A minibinder against a Bifidobacterium PemK/MazF family toxin

The surface covered by this binder took in the target's N-terminal segment, an acidic loop leading into a short strand with an exposed leucine, and a later strand running into an arginine-bearing helix near the C-terminus. The target was a PemK/MazF family toxin from a type II toxin-antitoxin system of an unclassified Bifidobacterium. All structures and binding outcomes here were predicted by computer, not measured.

Target sequence: MVMQFFKGDVICTDFHPPKGHEQTKRRYAVVISNDDFNKECNLQIVCPISNGNNGFPLHFNIEDSLLNGHDAKYGKVSGFVQVEQMKSFDLNARDTEYIGRLSPVMMRRLTSAALSCLY

Starting binder, with 71 residues and three helices: SRIRELERRYNRLYVREAKAILKRELGIDVDDPESLETLQDPERREAAARVKDRVGDPVLDRYERELRRLQ

Predicted structure:
Amino acid sequence: MVMQFFKGDVICTDFHPPKGHEQTKRRYAVVISNDDFNKECNLQIVCPISNGNNGFPLHFNIEDSLLNGHDAKYGKVSGFVQVEQMKSFDLNARDTEYIGRLSPVMMRRLTSAALSCLY
Amino acid sequence: SRIRELERRYNRLYVREAKAILKRELGIDVDDPESLETLQDPERREAAARVKDRVGDPVLDRYERELRRLQ
Repeated sequence: MVMQFFKGDVICTDFHPPKGHEQTKRRYAVVISNDDFNKECNLQIVCPISNGNNGFPLHFNIEDSLLNGHDAKYGKVSGFVQVEQMKSFDLNARDTEYIGRLSPVMMRRLTSAALSCLY
Repeated sequence: SRIRELERRYNRLYVREAKAILKRELGIDVDDPESLETLQDPERREAAARVKDRVGDPVLDRYERELRRLQ
């Protein structure tokens, strides 16, 4: 079954395939690519969420912007979106779990930050 | 700052309004794990996304208008 991912979705997926005997490392991330791109390319551009340095200009605290009751099962999703760490993944080819969704106001802020890396 | 306070206000508004609409229109309670299991169905995921966008567009429009007043 192919899952559709939308801009603003928060997911959990494997960022680095294990090497040898290493364990798979799962991280939370937000889909920043727009819905047309996500549908037409079957790819998603994501930014990881980490408990990180909140002083770096491209790290954004998610605070109260997350719509997510699923957090109660896996613990509270908190931390900073690391926009400079954006990556292109095929989320359907990975073991990806849907977690929740960020508010469009936060997504506006993240989109502007991502554009500033290119413009 | 006043801009960050405005952002937080509209983030909270979105979360409250989106939760309410998902429950009223789709019967999805985002605070109930069993209710969230219904989002495994692709059609329900797409329907939920459209409901959230219907809330998101007006919230974002109001936020942007107030943001311009601060600038």

A script chose the replacements. Each mutant was built from and compared with the reference, meaning the best design up to that point.

The first mutant combined E7L, V15D and D41S. In binder helix 1, Glu7 lay against target Val105 and formed a salt bridge with Arg109, while Val15 rested on target Ser65 and Leu67. Asp41, in a binder loop, had no lasting contact. The mutant scored far below the reference and could not be placed reliably on the target. Losing a salt bridge and putting a charge beside a leucine were both plausible causes, but their effects could not be separated.

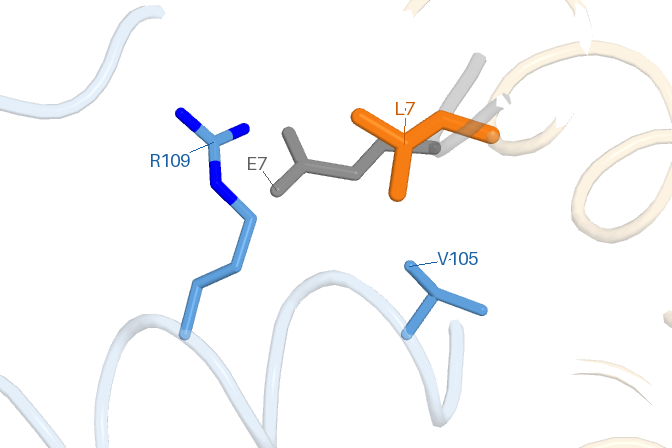
E7L beside target Val105 and Arg109, with the old side chain in gray, the new one in orange and target residues in blue. Here and below, any dashes link polar atoms that lie close in one sampled model; a bond that most other predictions lack is treated as absent in the text.

Next came R4W, N11R and L22F, all in helix 1. Binder Arg4 paired with target Glu63 and lay against Arg109. Binder Asn11 touched target Ser65 and hydrogen-bonded to Ser103 and the Met106 backbone, while binder Leu22 only grazed target Leu67. This combination also scored far below the reference, with no dependable binding arrangement. A long arginine may not have fitted the polar site of Asn11, although the tryptophan also removed a charge pair.

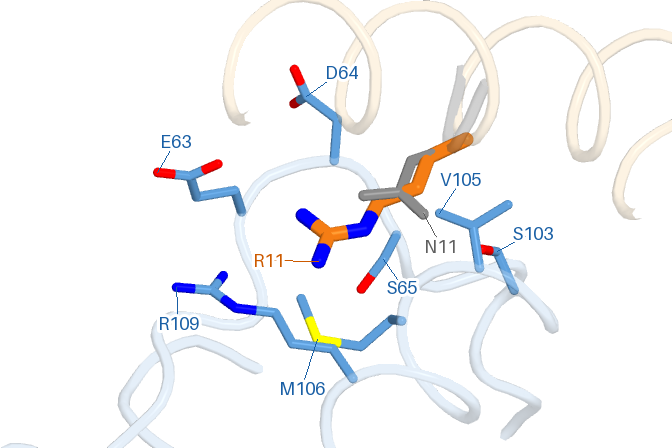
N11R, overlaid on the earlier design's pose, with target Glu63, Asp64, Ser65, Ser103, Val105, Met106 and Arg109.

Y63F removed the hydroxyl from a helix 3 tyrosine that rested on target Val105. It scored above the reference and was carried forward. The phenylalanine kept that contact and also reached target Arg108. Elsewhere, binder Asn11 gained packing against target Ser103, while binder Glu46 and Glu64 stopped packing against target Phe6 and Arg108, respectively. A plain ring probably suited the nonpolar surface made by the valine and the arginine's carbon chain.

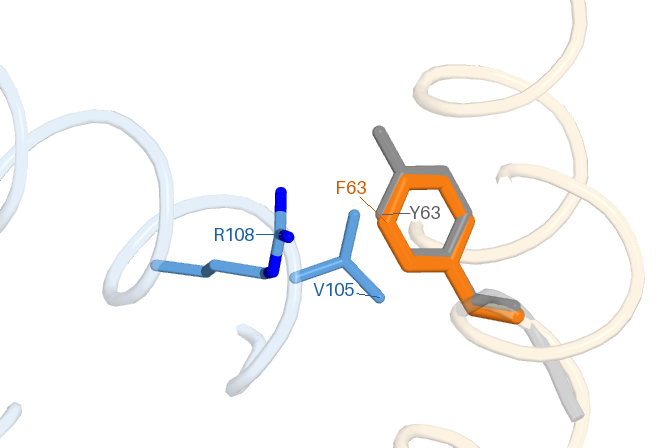
Y63F with target Val105 and Arg108.

P33L changed a helix 2 proline that just brushed target His70. The result scored far below the new reference. The leucine found no consistent partner, and the binder sat differently on the target. So marginal a contact did not explain the loss; the rigid proline may instead have helped set the position of helix 2.

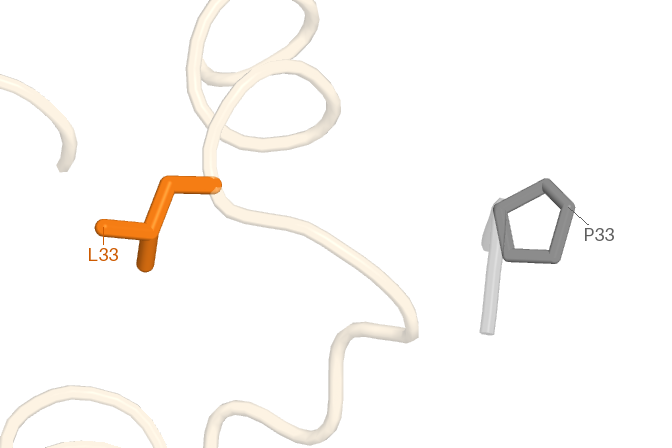
P33L, with the old binder overlaid on the new pose.

A49S added a hydroxyl to a helix 3 alanine that sat against target Phe6. It scored about level with the reference and was not kept. The serine preserved that contact and hydrogen-bonded to target Arg101. The new bond may only have repaid the cost of taking water away from the hydroxyl.

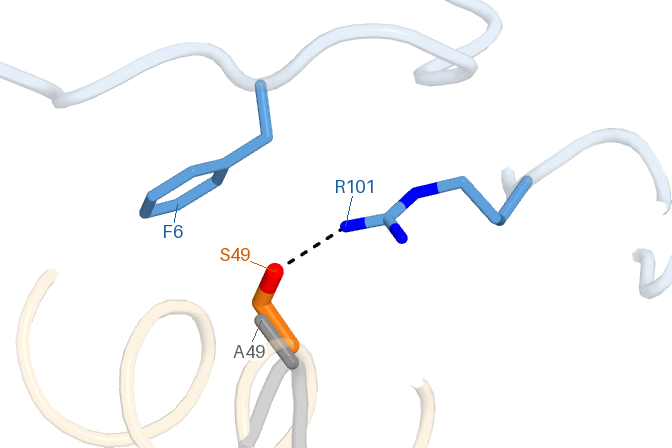
A49S with target Phe6 and Arg101.

E7I replaced the helix 1 glutamate that lay against target Val105 and Arg109 and made a salt bridge with the latter. This mutant scored far below the reference. Isoleucine still touched both residues but could not pair with the charge, and neighboring contacts rearranged, with binder Asn11 no longer packing against target Ser103. The negative charge therefore seemed to matter in a way that nonpolar contact could not replace.

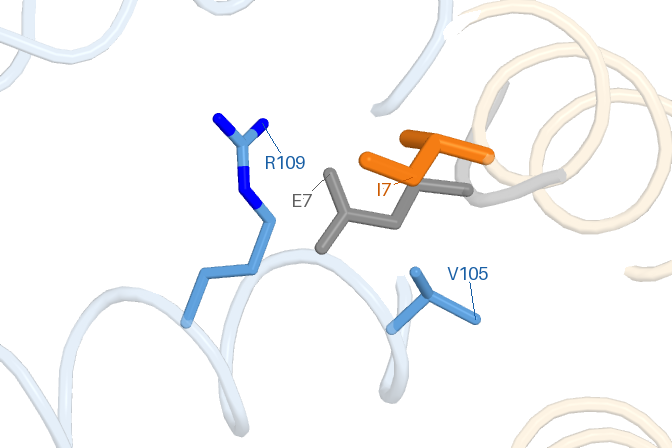
E7I with target Val105 and Arg109.

L36F, R45H and L60M were tried together. Leu36, in binder helix 2, touched target Asn68. In helix 3, Arg45 lay on target Met3 and Tyr98 and hydrogen-bonded to the Gln4 backbone, while Leu60 covered target Pro104 and Val105. The mutant scored about the same as the reference, which stayed in place. Phe36 met target Gly69, Tyr98 and Ile99, His45 moved to target Phe6, and Met60 added target Arg108. Binder Arg44 took over the contacts with target Gln4 and Tyr98 and paired with Asp9, which may have cushioned the loss of its neighbor. Against these gains, binder Tyr14 and Lys52 came off target Leu67.

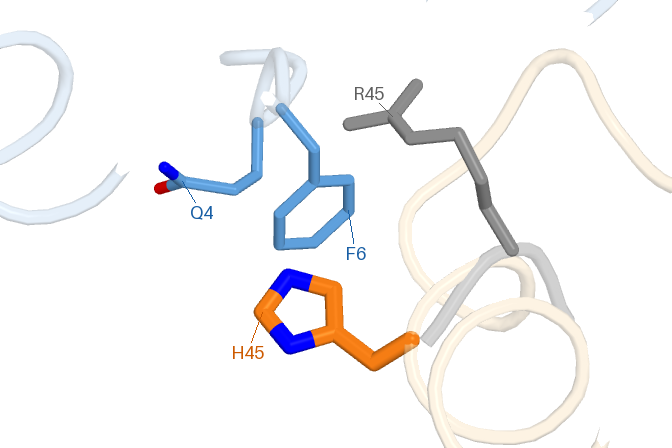
R45H with target Gln4 and Phe6, the old binder overlaid on the new pose.

L36F was then made alone, again replacing the leucine beside target Asn68. It scored roughly even with the reference and was not adopted. The ring reached target Asn68, Gly69, Tyr98 and Ile99, but binder Asn11 lost its packing against target Ser103, as did binder Tyr14 against target Leu67. Broader contact at helix 2 was apparently offset along helix 1.

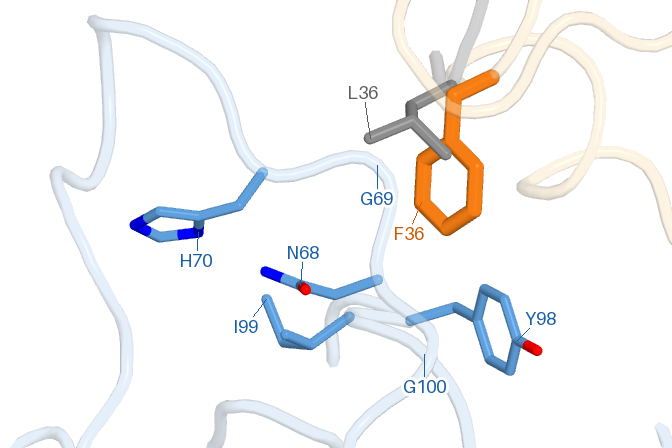
L36F with target Asn68, Gly69, His70, Tyr98, Ile99 and Gly100.

Another mutant carried E7Q, K19E and L36N. Binder Glu7 had paired with target Arg109, Lys19 in helix 1 had skimmed target Leu67, and binder Leu36 had touched target Asn68. It scored below the reference. Gln7 kept the packing and hydrogen-bonded to target Arg109, Glu19 lay against target Leu67, and Asn36 hydrogen-bonded to target Asn68 and the His70 backbone. A hydrogen bond may have partly substituted for the salt bridge, which would fit a milder drop than with E7I, but the accompanying replacements left that uncertain.

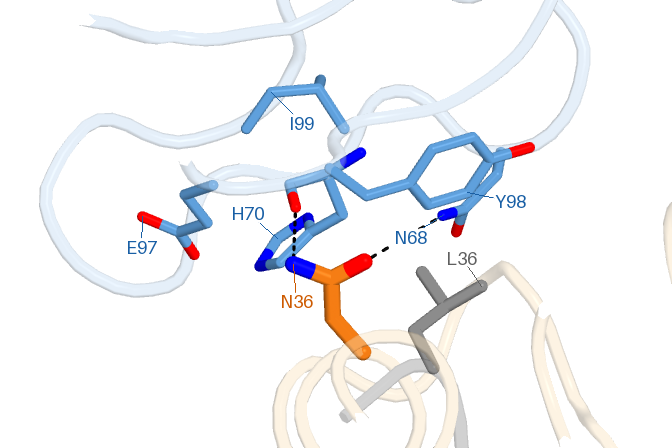
L36N with target Asn68, His70, Glu97, Tyr98 and Ile99.

V15N put an amide where the helix 1 valine had rested on target Ser65 and Leu67. That single replacement scored far below the reference. The asparagine still touched target Leu67 and bonded to the Asp64 backbone, but binder Arg8 lost its salbridge to target Glu63. The site probably favored a nonpolar side chain beside the leucine, consistent with the earlier mutant containing V15D.

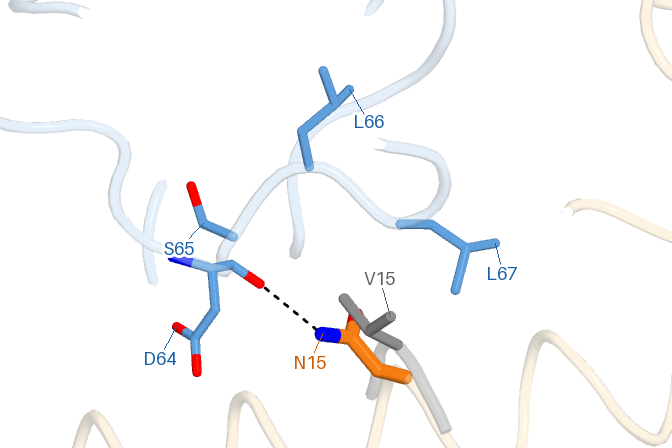
V15N with target Asp64, Ser65, Leu66 and Leu67.

Y14E exchanged the helix 1 tyrosine that spanned target Leu67, Ser103 and Pro104. It scored far below the reference, and the prediction gave no trustworthy placement. The ring had linked the target's short strand to the start of its helix, a job that a smaller, charged glutamate was presumably unable to do.

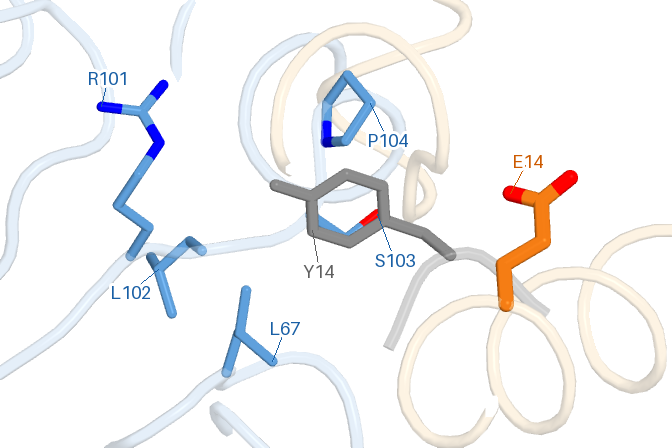
Y14E, overlaid on the earlier design's pose, with target Leu67, Arg101, Leu102, Ser103 and Pro104.

R12E reversed the charge of a helix 1 arginine that formed a salt bridge with target Asp64. The reversal scored below the reference. Glu12 now sat near a like charge, and binder Arg8 also lost its pairing with target Glu63. Repulsion from the acidic loop was the likely reason.

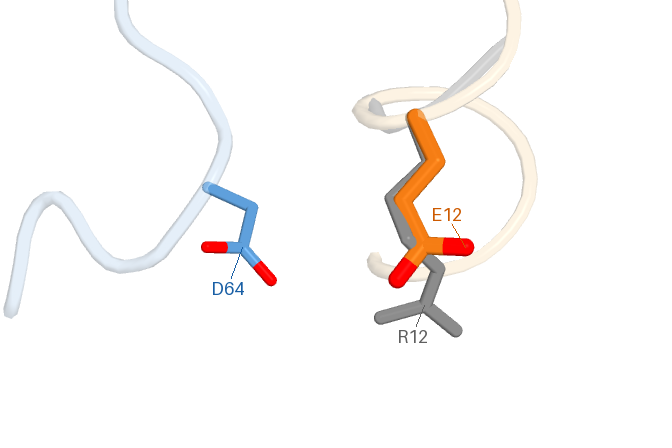
R12E with target Asp64.

L39I swapped a helix 2 leucine lying on target Tyr98 for its isomer. This mutant scored below the reference. The isoleucine held no stable contact and the binder shifted, bringing its Glu34 to target Leu67, Arg101 and Pro104 while separating its Arg8 from target Glu63. Since both side chains are hydrophobic, shape probably mattered: isoleucine branches closer to the backbone and may have fitted the tyrosine less well.

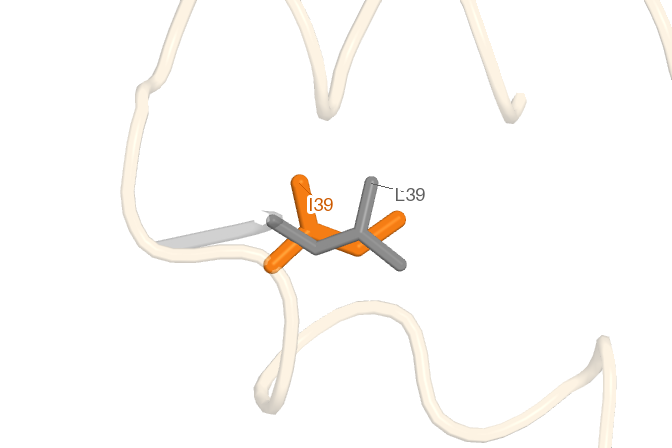
L39I, with the old binder overlaid on the new pose.

E7Y, K19N and V30Y came as a set. Binder Glu7 had been the partner of target Arg109, binder Lys19 had lain at the fringe of target Leu67, and Val30, in a binder loop, had contacted target Leu67 and Asn68. The set scored far below the reference and yielded no reliable complex. Removing the charge at position 7 might have sufficed, judging by E7I, so little could be inferred about the other two positions.

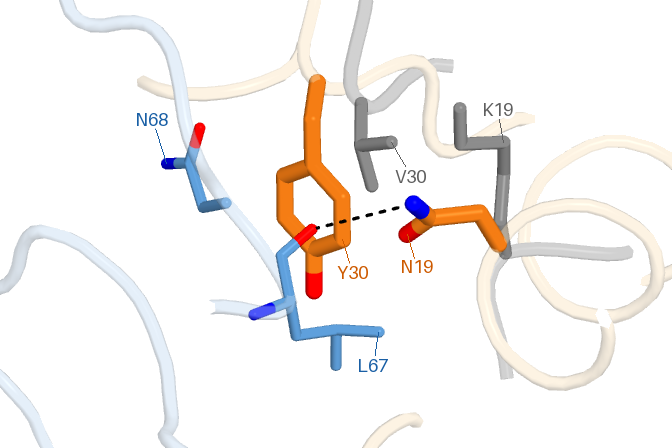
V30Y and K19N with target Leu67 and Asn68.

L39N, A49M and G56D altered binder helices 2 and 3, where Leu39 met target Tyr98, Ala49 met target Phe6 and Gly56 lay just within reach of target Pro104. Together they scored far below the reference, again without a credible placement. Lost nonpolar contact at position 39, or crowding where two very small residues had been, could each have contributed.

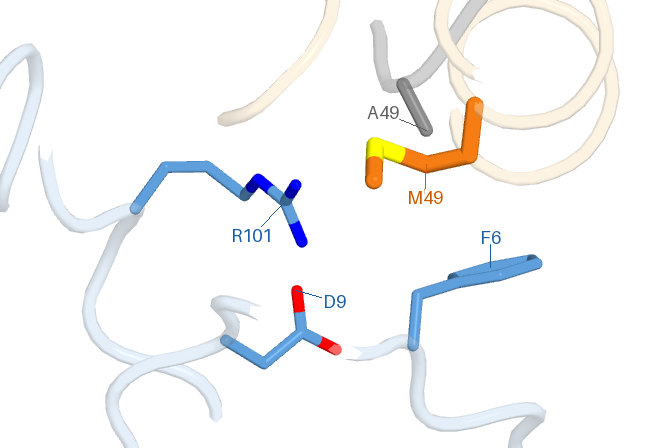
A49M with target Phe6, Asp9 and Arg101.

L36F was also combined with Q40N and K52L. Binder Leu36 touched target Asn68, and Gln40 in helix 2 lay on target Tyr98 and bonded to its backbone. Lys52 in helix 3 hydrogen-bonded to target Tyr98 and rested against Leu67 and Arg101, close to the arginine's positive charge. This mutant scored above the reference and replaced it. Phe36 covered target Gly69, Tyr98 and Ile99, Asn40 only brushed target Met3, and Leu52 kept the contacts with target Leu67 and Arg101. Binder Val15 gained target Leu66 and binder Glu37 paired with target Lys73, while binder Tyr14 and Val30 left target Leu67 and Asn68, respectively. Relief of charge repulsion at position 52 was a plausible explanation. L36F alone had made little difference, but neither Q40N nor K52L was tested alone, so the gain belonged to the combination.

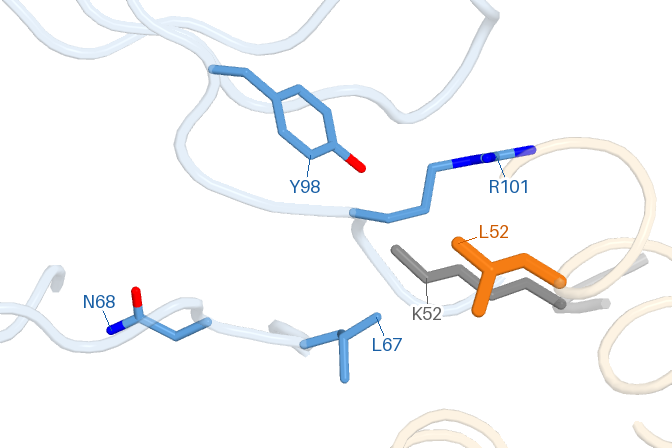
K52L with target Leu67, Asn68, Tyr98 and Arg101.

That mutant was the best design overall, carrying L36F, Q40N, K52L and Y63F. It scored far above the starting binder, and its interface was predicted with confidence.

Final sequence: SRIRELERRYNRLYVREAKAILKRELGIDVDDPESFETLNDPERREAAARVLDRVGDPVLDRFERELRRLQ

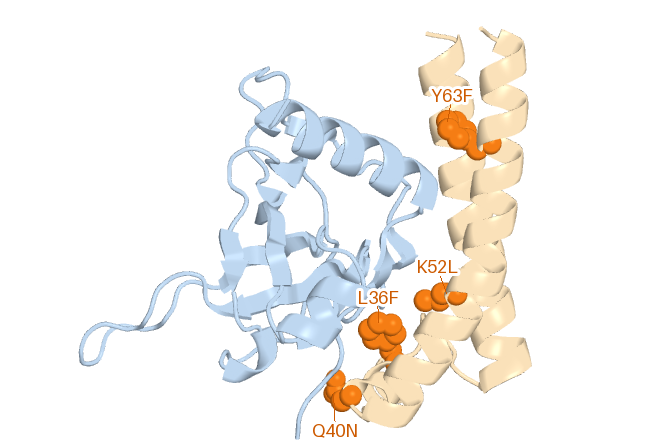
The whole final complex, with the target in pale blue, the binder in pale orange and side chains that differ from the start as orange spheres.

Along binder helix 1, the predictions favored matching charges: glutamate at position 7 for target Arg109 and arginine at 12 for target Asp64. They also favored tyrosine at 14 over target Ser103 and Pro104, and a nonpolar valine at 15 beside target Leu67. Single replacements supported each of these preferences. Binder Arg4 and Arg8 paired with target Glu63, and binder Asn11 bonded to target Ser103, although their individual contributions were not isolated.

In binder helices 2 and 3, the predictions favored proline at 33, leucine at 39 against target Tyr98, and phenylalanine at 63 against target Val105 and Arg108. Leucine at 52, beside target Leu67 and Arg101, was favored in company with binder Phe36 and Asn40, and position 49 accepted either alanine or serine. For predicted binding, the changes to avoid were removing the charge at 7, placing an acid at 12 or 14, making 15 polar, and changing the shape at 33 or 39. An added hydrogen bond or a wider contact patch was not enough by itself to make a mutant score above the reference.